# Substitutions in a minibinder against a grass X8 domain-containing protein

Target, an X8 domain-containing protein from Poaceae (possibly one domain of it): MASSTTVRFIFCALMLLMHRTTYAAAARRAPNFQQNQDGKTWCVAKPSTGEDALRANLEFACSESDCSAIQGTGGCSPLYGGVLLSRASVAMNAYYQAKGRNSWNCFFNGTGLIAITDPSLGTCKYA

Starting minibinder, 83 residues: LKEGFLFDVLAYQYDSEDEKGVTYIVFIRNREGFVIPLEVYVSKEKFPDPEKKFDEFVEKLENDPEFQKEVYPYTEEGIVKIN

This is the structural model for those sequences.
């Protein structure tokens, strides 16, 4: 036999608990980090990705999307210090953005990471 | 970036699990401004509650500049094992 007040306390506690459990599956921002205003996400390569997989990812992504940022005088190219890991990540992200930021478009055989922080730096701007 | 700290912790997430451990991702930003993902592997054999251990690791990483010095060498490879 629960009073109206007791039911309200139980309901509020259950709602708080439910919110905490559903949040546990998602990426979390650190307490001191300013959040991305648009909820935008990026695709980058896992650091453990081997060189052959990075090159394969880069070649596929560039065949399907605009890779001008990592080529020639592009801001992410070797001219501006773009190493294979960053160039592959930029290409993978260009593909990811072009396909509408679906989680499966960042899979790349298990080598992709969805980031909630803009990885752009200096001349190298991610799409 | 706070005085004494080598990087800011930006975000973190679950990644995957195998028979022996759980992989998490921590995104940091170093003093040069690079966003670096770290793959953090937590042994289930040593830590029955790997999420709790990961949360402790992240809290320490966020708040302890001496701990950051211990972790910083692994940021080049991007792999940290907690076992």
């Amino acid at each position: 036999m629960a009073s109206s007040t007791t039911v309200r306390f139980i309901f509020c506690a259950l709602m708080l608990l439910m919110h905490r459990t559903t949040y546990a599956a998602a990426a979390r921002r650190a307490p001191n980090f300013q959040q991305n205003q648009d909820g935008k996400t990026w695709c980058v390569a896992k650091p453990s990705t081997g060189e052959d997989a990075l090159r394969a990812n880069l070649e596929f992504a560039c065949s399907e999307s605009d890779c001008s940022a990592i080529q020639g005088t592009g801001g992410c190219s070797p001219l501006y210090g773009g190493v294979l890991l960053s160039r592959a990540s930029v290409a993978m992200n260009a593909y990811y953005q072009a396909k509408g930021r679906n989680s499966w478009n960042c899979f790349f055989n298990g080598t992709g990471l969805i980031a909630i922080t803009d990885p752009s730096l200096g001349t190298c701007k991610y799409a | 970036l706070k005085e004494g700290f080598l990087f800011d912790v930006l975000a973190y997430q679950y990644d995957s699990e195998d028979e022996k451990g759980v992989t998490y991702i921590v995104f940091i930003r170093n003093r040069e401004g690079f966003v670096i993902p770290l793959e953090v592997y937590v042994s289930k054999e040593k830590f029955p509650d790997p999420e709790k251990k990961f949360d402790e690791f992240v809290e320490k990483l966020e708040n302890d500049p001496e701990f950051q010095k211990e972790v910083y060498p692994y940021t080049e490879e991007g792999i940290v094992k907690i076992n």

The site comprises three target segments: the loop from Ala27 to Phe33, the region from Val44 to Ser48, and the strand and loop from Leu113 to Leu121. The binder's first strand pairs with the first segment through backbone hydrogen bonds, while its second and third strands cover a largely nonpolar patch around target Leu113. Salt bridges join binder Asp15 to target Lys46 and binder Asp55 to target Arg28.

All structures and outcomes here are computed predictions, and none is an experimental measurement. Each mutant is made from and compared with the baseline, the best design so far, which is initially the starting sequence. All substitutions are in the binder.

## 1. Ile79Val

Ile79, on the fourth strand, rests against target Ser48. The mutant is expected to be a much weaker binder and is discarded. Val79 hardly reaches the serine, the binder shifts, and its Pro37 loses contact with target Leu113. In this background, the repositioning may matter more than the missing methyl group itself.

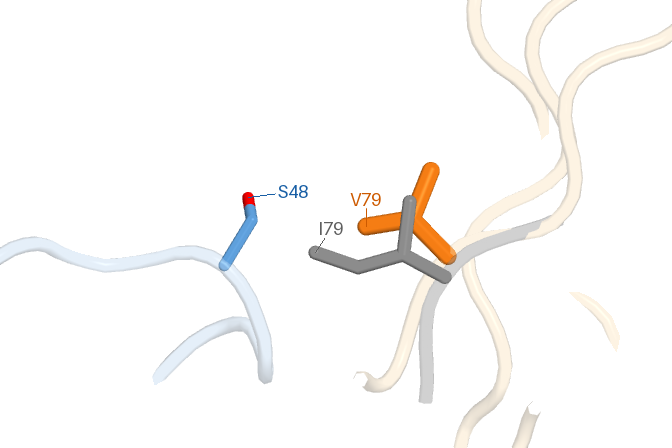
Ile79Val near target Ser48, with the old binder laid onto the new pose, the old side chain gray, the new one orange and the target blue. Here and below, any dashes link polar atoms that lie close in one sampled model; the discussion ignores those that don't recur across predictions.

## 2. Asp15Ser and Glu39Arg

Asp15, on the first strand, forms the salt bridge with target Lys46. Glu39, on the third, lies against target Pro47 and Ser48 and hydrogen-bonds to that serine's backbone and side chain. The pair brings a large predicted loss, so the baseline stands. The mutant cannot be placed reliably on the target. Removing two acids and adding a positive charge near a lysine is plausibly unfavorable, although neither substitution is isolated.

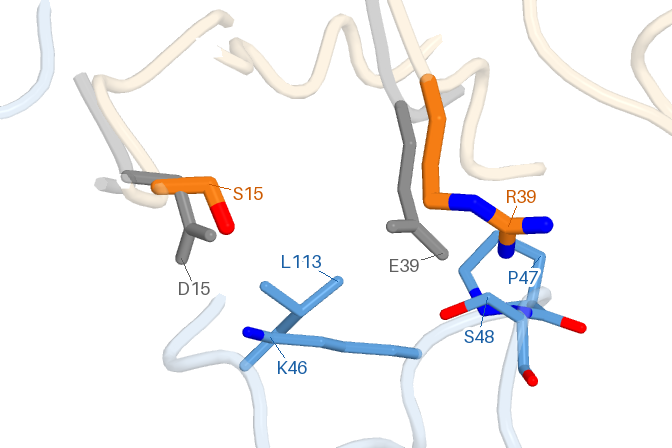
Glu39Arg and Asp15Ser laid onto the earlier pose, with target Lys46, Pro47, Ser48 and Leu113.

## 3. Glu39Phe and Ile79Phe

Both original residues contact target Ser48, and binder Glu39 also meets target Pro47. This mutant is far inferior by the score and is dropped. No dependable binding geometry emerges. Phenylalanine cannot replace the glutamate's hydrogen bonds, and two aromatic rings may crowd the loop, but their separate effects are unknown.

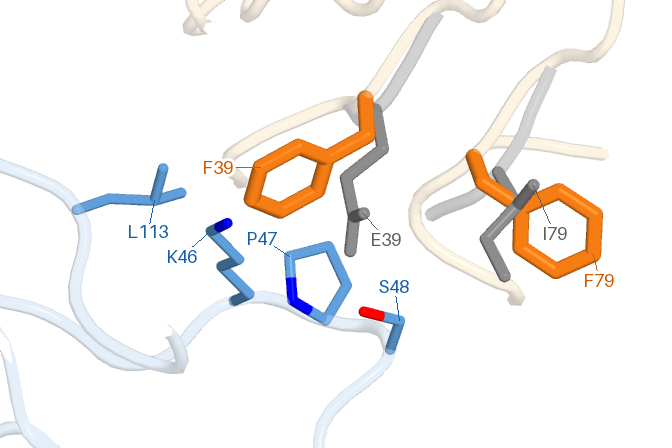
Glu39Phe and Ile79Phe superimposed on the earlier pose, beside target Lys46, Pro47, Ser48 and Leu113.

## 4. Pro37Asp and Glu62Asp

Pro37, on the third strand, sits against target Pro47 and Leu113, while Glu62, on the first helix, only grazes target Ala30 and Pro31. A large loss is predicted, and neither substitution is kept. The mutant's position on the target is uncertain. Introducing a charge at the nonpolar contact of position 37 is a likely cause, though the helix substitution may contribute.

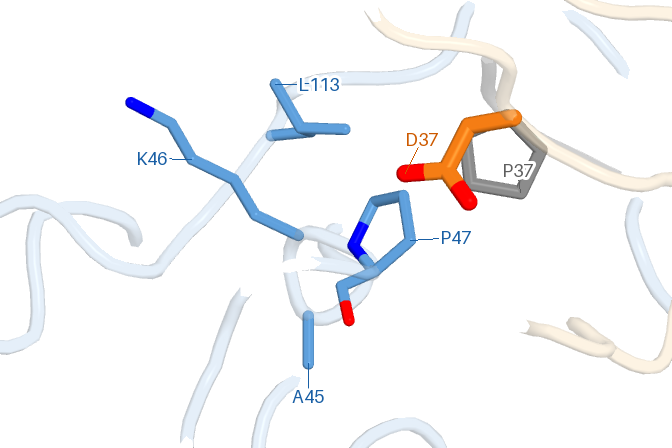
Pro37Asp laid onto the earlier pose, with target Ala45, Lys46, Pro47 and Leu113.

## 5. Glu32Ser

Glu32 lies in a binder loop, in marginal contact with target Leu121. The mutant is expected to be a weaker binder, leaving the baseline in place. Ser32 is equally peripheral, so the contacts do not explain the result. The loop may benefit from a negative charge.

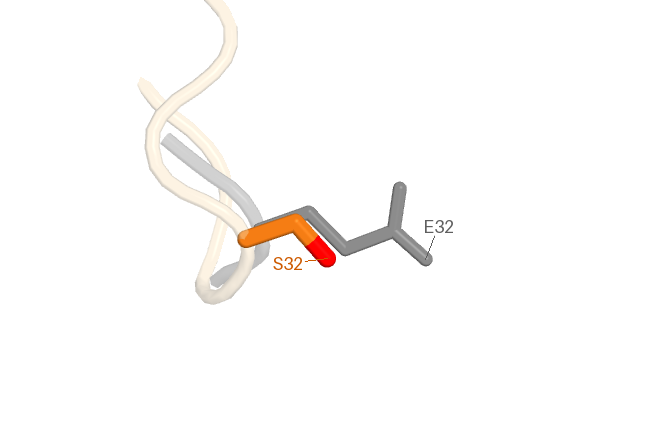
Glu32Ser, with no target residue near enough to draw.

## 6. Leu10Arg and Gly33Ser

Leu10, on the first strand, shares a backbone hydrogen bond with target Ala30 and nestles against target Phe33 and Thr117. Binder Gly33, on the third strand, just brushes target Leu121. By the score, the mutant is far inferior, and it is set aside. Its contacts cannot be assigned with confidence. Arginine may suit the leucine's largely nonpolar surroundings poorly, or the backbone may need glycine's flexibility.

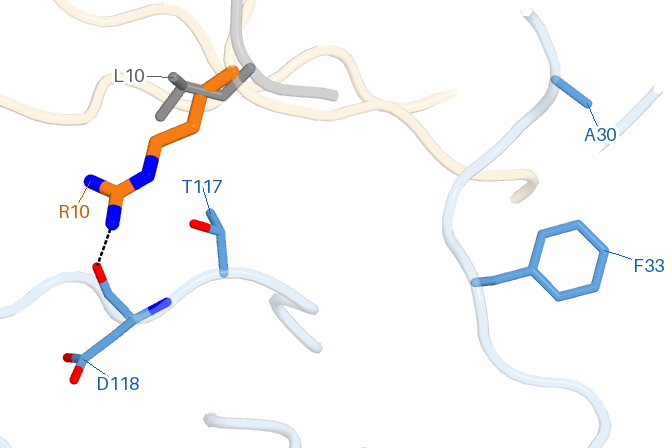
Leu10Arg with target Ala30, Phe33, Thr117 and Asp118.

## 7. Phe5Gln and Glu32Asp

Both positions are in binder loops: Phe5 has no persistent target contact, and Glu32 scarcely meets target Leu121. The result is a predicted gain, and both substitutions enter the baseline. Gln5 makes no steady contact either, and Asp32 remains marginal, but binder Glu39 now also leans on target Lys46. The local contacts offer no explanation. An indirect effect of the loops is possible, and neither substitution can be credited alone.

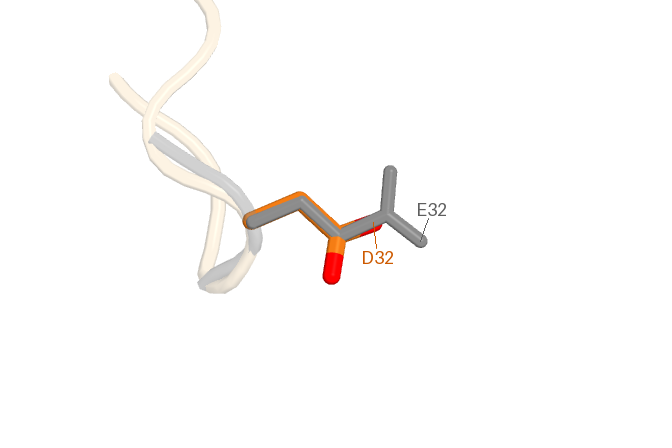
Glu32Asp, with no target residue within drawing distance.

## 8. Pro37Val

Pro37 contacts target Pro47 and Leu113. With valine here, the design is expected to be a much weaker binder, so proline stays. Val37 retains only the contact with target Pro47, the binder moves, and its Glu39 no longer rests on target Lys46. Proline's compact ring or restricted backbone probably helps seat this strand.

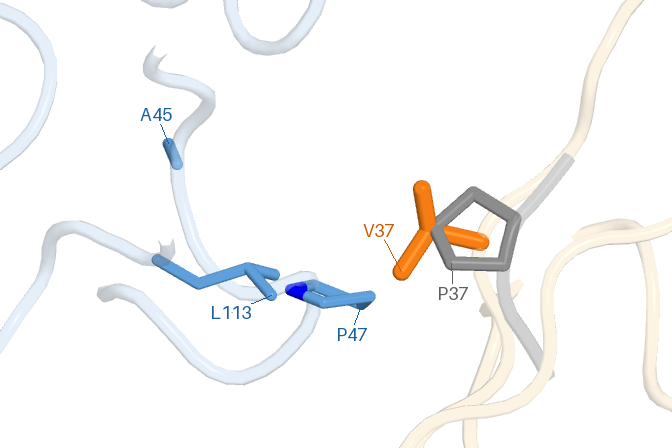
Pro37Val beside target Ala45, Pro47 and Leu113.

## 9. Arg29Gly

Binder Arg29, on the second strand, makes only glancing contact with target Phe33, Thr117 and Asp118. The substitution produces a large predicted loss and is rejected. The binder adopts a different pose, with Gly29 just reaching target Leu121. Glycine generally destabilizes strands, so the arginine may support the binding surface despite its slight direct contact.

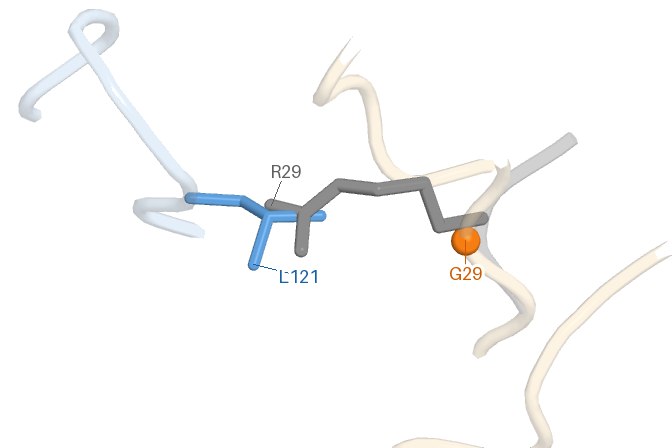
Arg29Gly near target Leu121, with the old binder laid onto the new pose.

## 10. Pro37Ile

Isoleucine replaces the proline that meets target Pro47 and Leu113. The mutant is far inferior by the score, and the baseline is unchanged. Ile37 keeps both contacts, but binder Leu10 loses target Phe33 and binder Val35 loses target Pro119. Together with the valine result, this suggests that hydrophobicity is insufficient here: a branched side chain may disturb the fit elsewhere along the sheet.

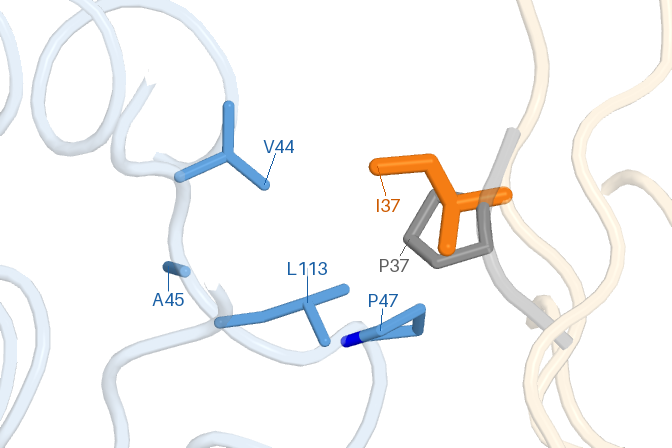
Pro37Ile with target Val44, Ala45, Pro47 and Leu113.

## 11. Tyr14Trp and Phe27Val

Tyr14, on the first strand, skims target Ala25, while Phe27, on the second, covers target Leu113 and Ala115. Much weaker binding is expected, and the pair is not retained. No trustworthy pose is obtained. Shrinking the phenylalanine could leave a gap over the nonpolar patch, although the bulkier tryptophan could also be responsible.

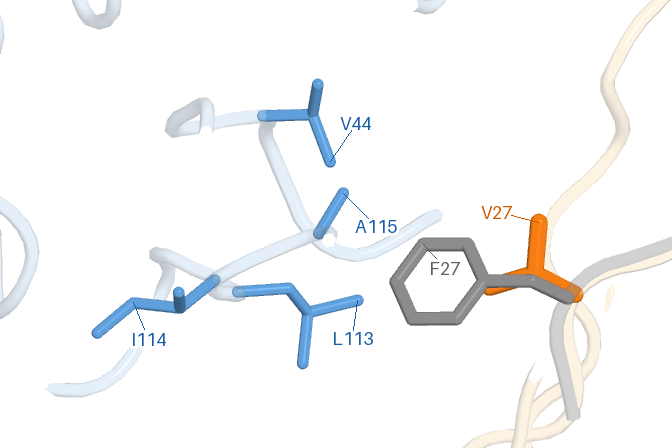
Phe27Val laid onto the earlier pose, with target Val44, Leu113, Ile114 and Ala115.

## 12. Leu10Val and Ile79Val

Leu10 hydrogen-bonds to target Ala30 and contacts target Phe33 and Thr117, while Ile79 touches target Ser48. Shortening both gives a large predicted loss, so the baseline holds. Val10 keeps the backbone bond and target Phe33 but loses target Thr117, and Val79 is almost clear of the serine. The pose shifts, removing the packing of binder Val35 against target Pro119 and of binder Glu39 against target Lys46. This wider loosening may explain the loss, which this mutant cannot assign to either substitution.

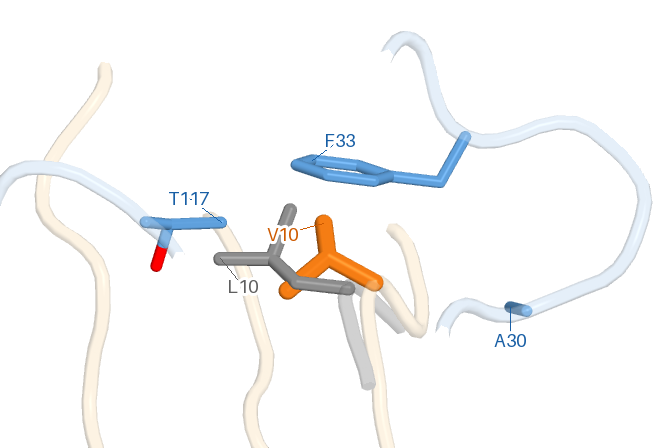
Leu10Val with target Ala30, Phe33 and Thr117.

## 13. Ala11Gln

Ala11, on the first strand, touches target Ile116. The mutant is expected to be a stronger binder and becomes the baseline. Gln11 hydrogen-bonds to the backbone of target Ile114 and Ile116 and lies along target Ala115 and Ile116. Binder Phe27 also gains contact with target Val44. The likely advantage is an amide that reaches backbone polar groups which alanine's methyl cannot satisfy.

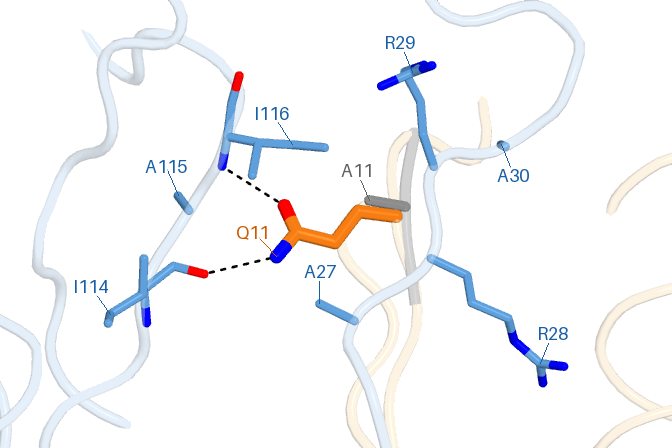
Ala11Gln with target Ala27 to Ala30 and Ile114 to Ile116.

## 14. Glu62Leu

Glu62, on the first helix, lightly touches target Ala30 and Pro31. The mutant is about equivalent by the score and is not adopted. Leu62 settles against target Pro31, but the salt bridge from binder Asp55 to target Arg28 disappears. The two effects may offset each other.

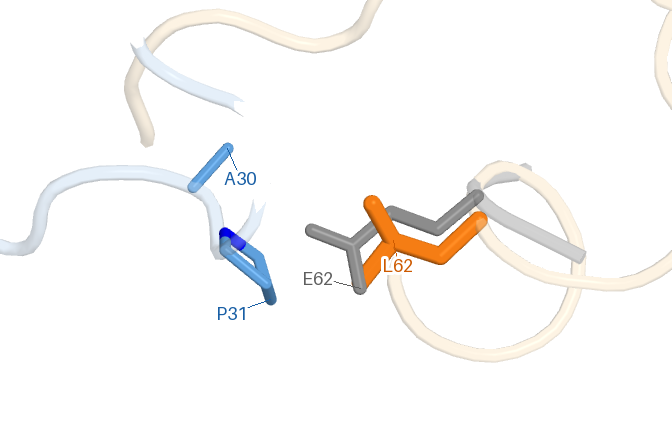
Glu62Leu beside target Ala30 and Pro31.

## 15. Phe34Ile and Ile79Val

Phe34, on the third strand, rests on target Leu121, and Ile79 on target Ser48. Predicted binding is essentially unchanged, and the baseline remains. Ile34 preserves the leucine contact, suggesting that an aromatic ring is not essential, while Val79 again hardly reaches the serine. The cost of Ile79Val seen in the first mutant thus appears to depend on context. Either Ile34 or the substitutions adopted since may compensate.

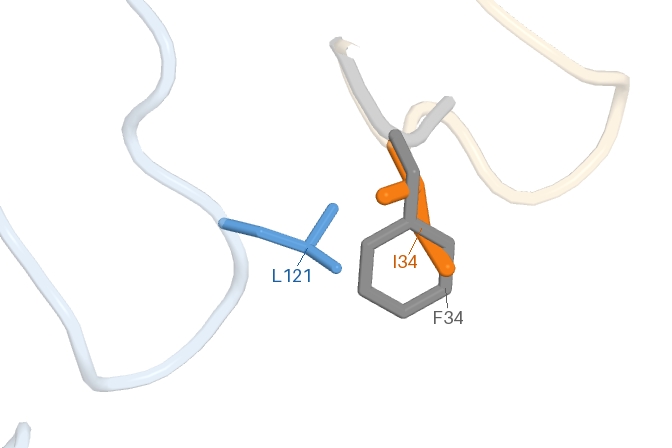
Phe34Ile next to target Leu121.

## 16. Gln11Ile and Phe34Leu

Gln11 bonds to the backbone of target Ile114 and Ile116 and contacts target Ala115 and Ile116, while Phe34 meets target Leu121. A large predicted loss follows, and both substitutions are discarded. Ile11 retains only nonpolar contact with target Ile116, whereas Leu34 still meets target Leu121. Binder Phe27 loses target Val44, although binder Val35 gains target Thr117. The missing hydrogen bonds are the likeliest cause, consistent with Ala11Gln, but an effect of Leu34 is not excluded.

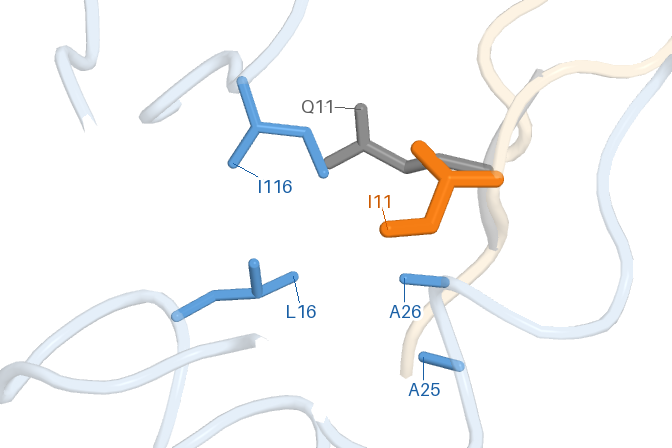
Gln11Ile with target Leu16, Ala25, Ala26 and Ile116, the old binder laid onto the new pose.

## 17. Leu10Val

Leu10 pairs with the backbone of target Ala30 and touches target Phe33 and Thr117. This mutant is expected to bind about as well as the baseline, which is retained. Val10 keeps the backbone bond and target Phe33 but loses target Thr117, which binder Val35 now contacts. Binder Val9 also loses its contact with target Ala30. A smaller nonpolar residue seems tolerable in this background, perhaps because the packing redistributes.

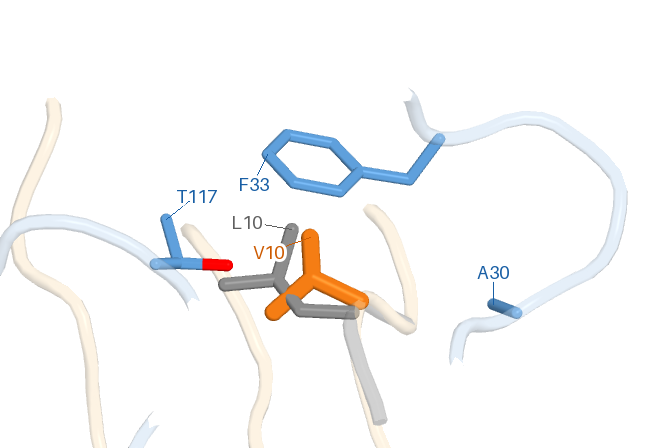
Leu10Val beside target Ala30, Phe33 and Thr117.

## Final design and the target's preferences

The best design is mutant 13, which carries Phe5Gln, Ala11Gln and Glu32Asp. It is far superior to the start by the score, and its interface is predicted with confidence.

Final sequence: LKEGQLFDVLQYQYDSEDEKGVTYIVFIRNRDGFVIPLEVYVSKEKFPDPEKKFDEFVEKLENDPEFQKEVYPYTEEGIVKIN

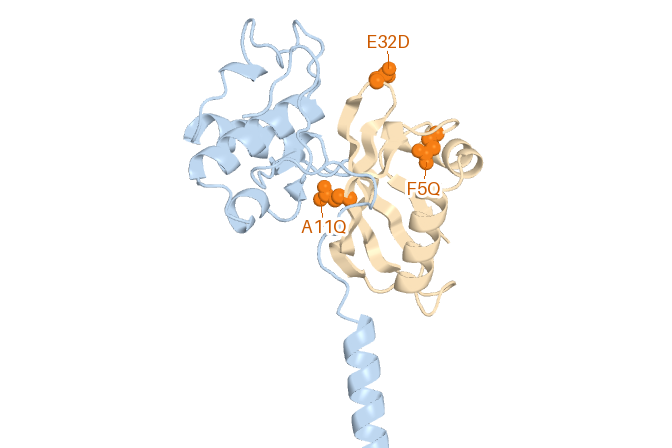
The whole final complex, with the target pale blue, the binder pale orange and side chains that differ from the start as orange spheres.

The predictions favor a binder sheet whose positions 10 and 12 pair with the backbone of target Ala30 and Arg28. Position 10 suits a nonpolar side chain facing target Phe33, either leucine or, in the final background, valine. Position 11 favors glutamine, whose amide reaches the backbone of target Ile114 and Ile116.

Over target Leu113, the favored design keeps binder Ile25, Phe27 and Pro37, with the most direct evidence for the proline. It also has a hydrophobic residue at position 34 for target Leu121, and acids at positions 15, 39 and 55 for target Lys46, Ser48 and Arg28, respectively. Isoleucine is the safer choice at position 79, and the binder's loop residues Gln5 and Asp32 are supported as a pair.

The predictions argue against replacing binder Pro37, or placing glycine at position 29 or serine at position 32. Double mutants suggest, less directly, avoiding arginine at position 10, isoleucine at 11, a smaller residue at 27, and arginine or phenylalanine at 39.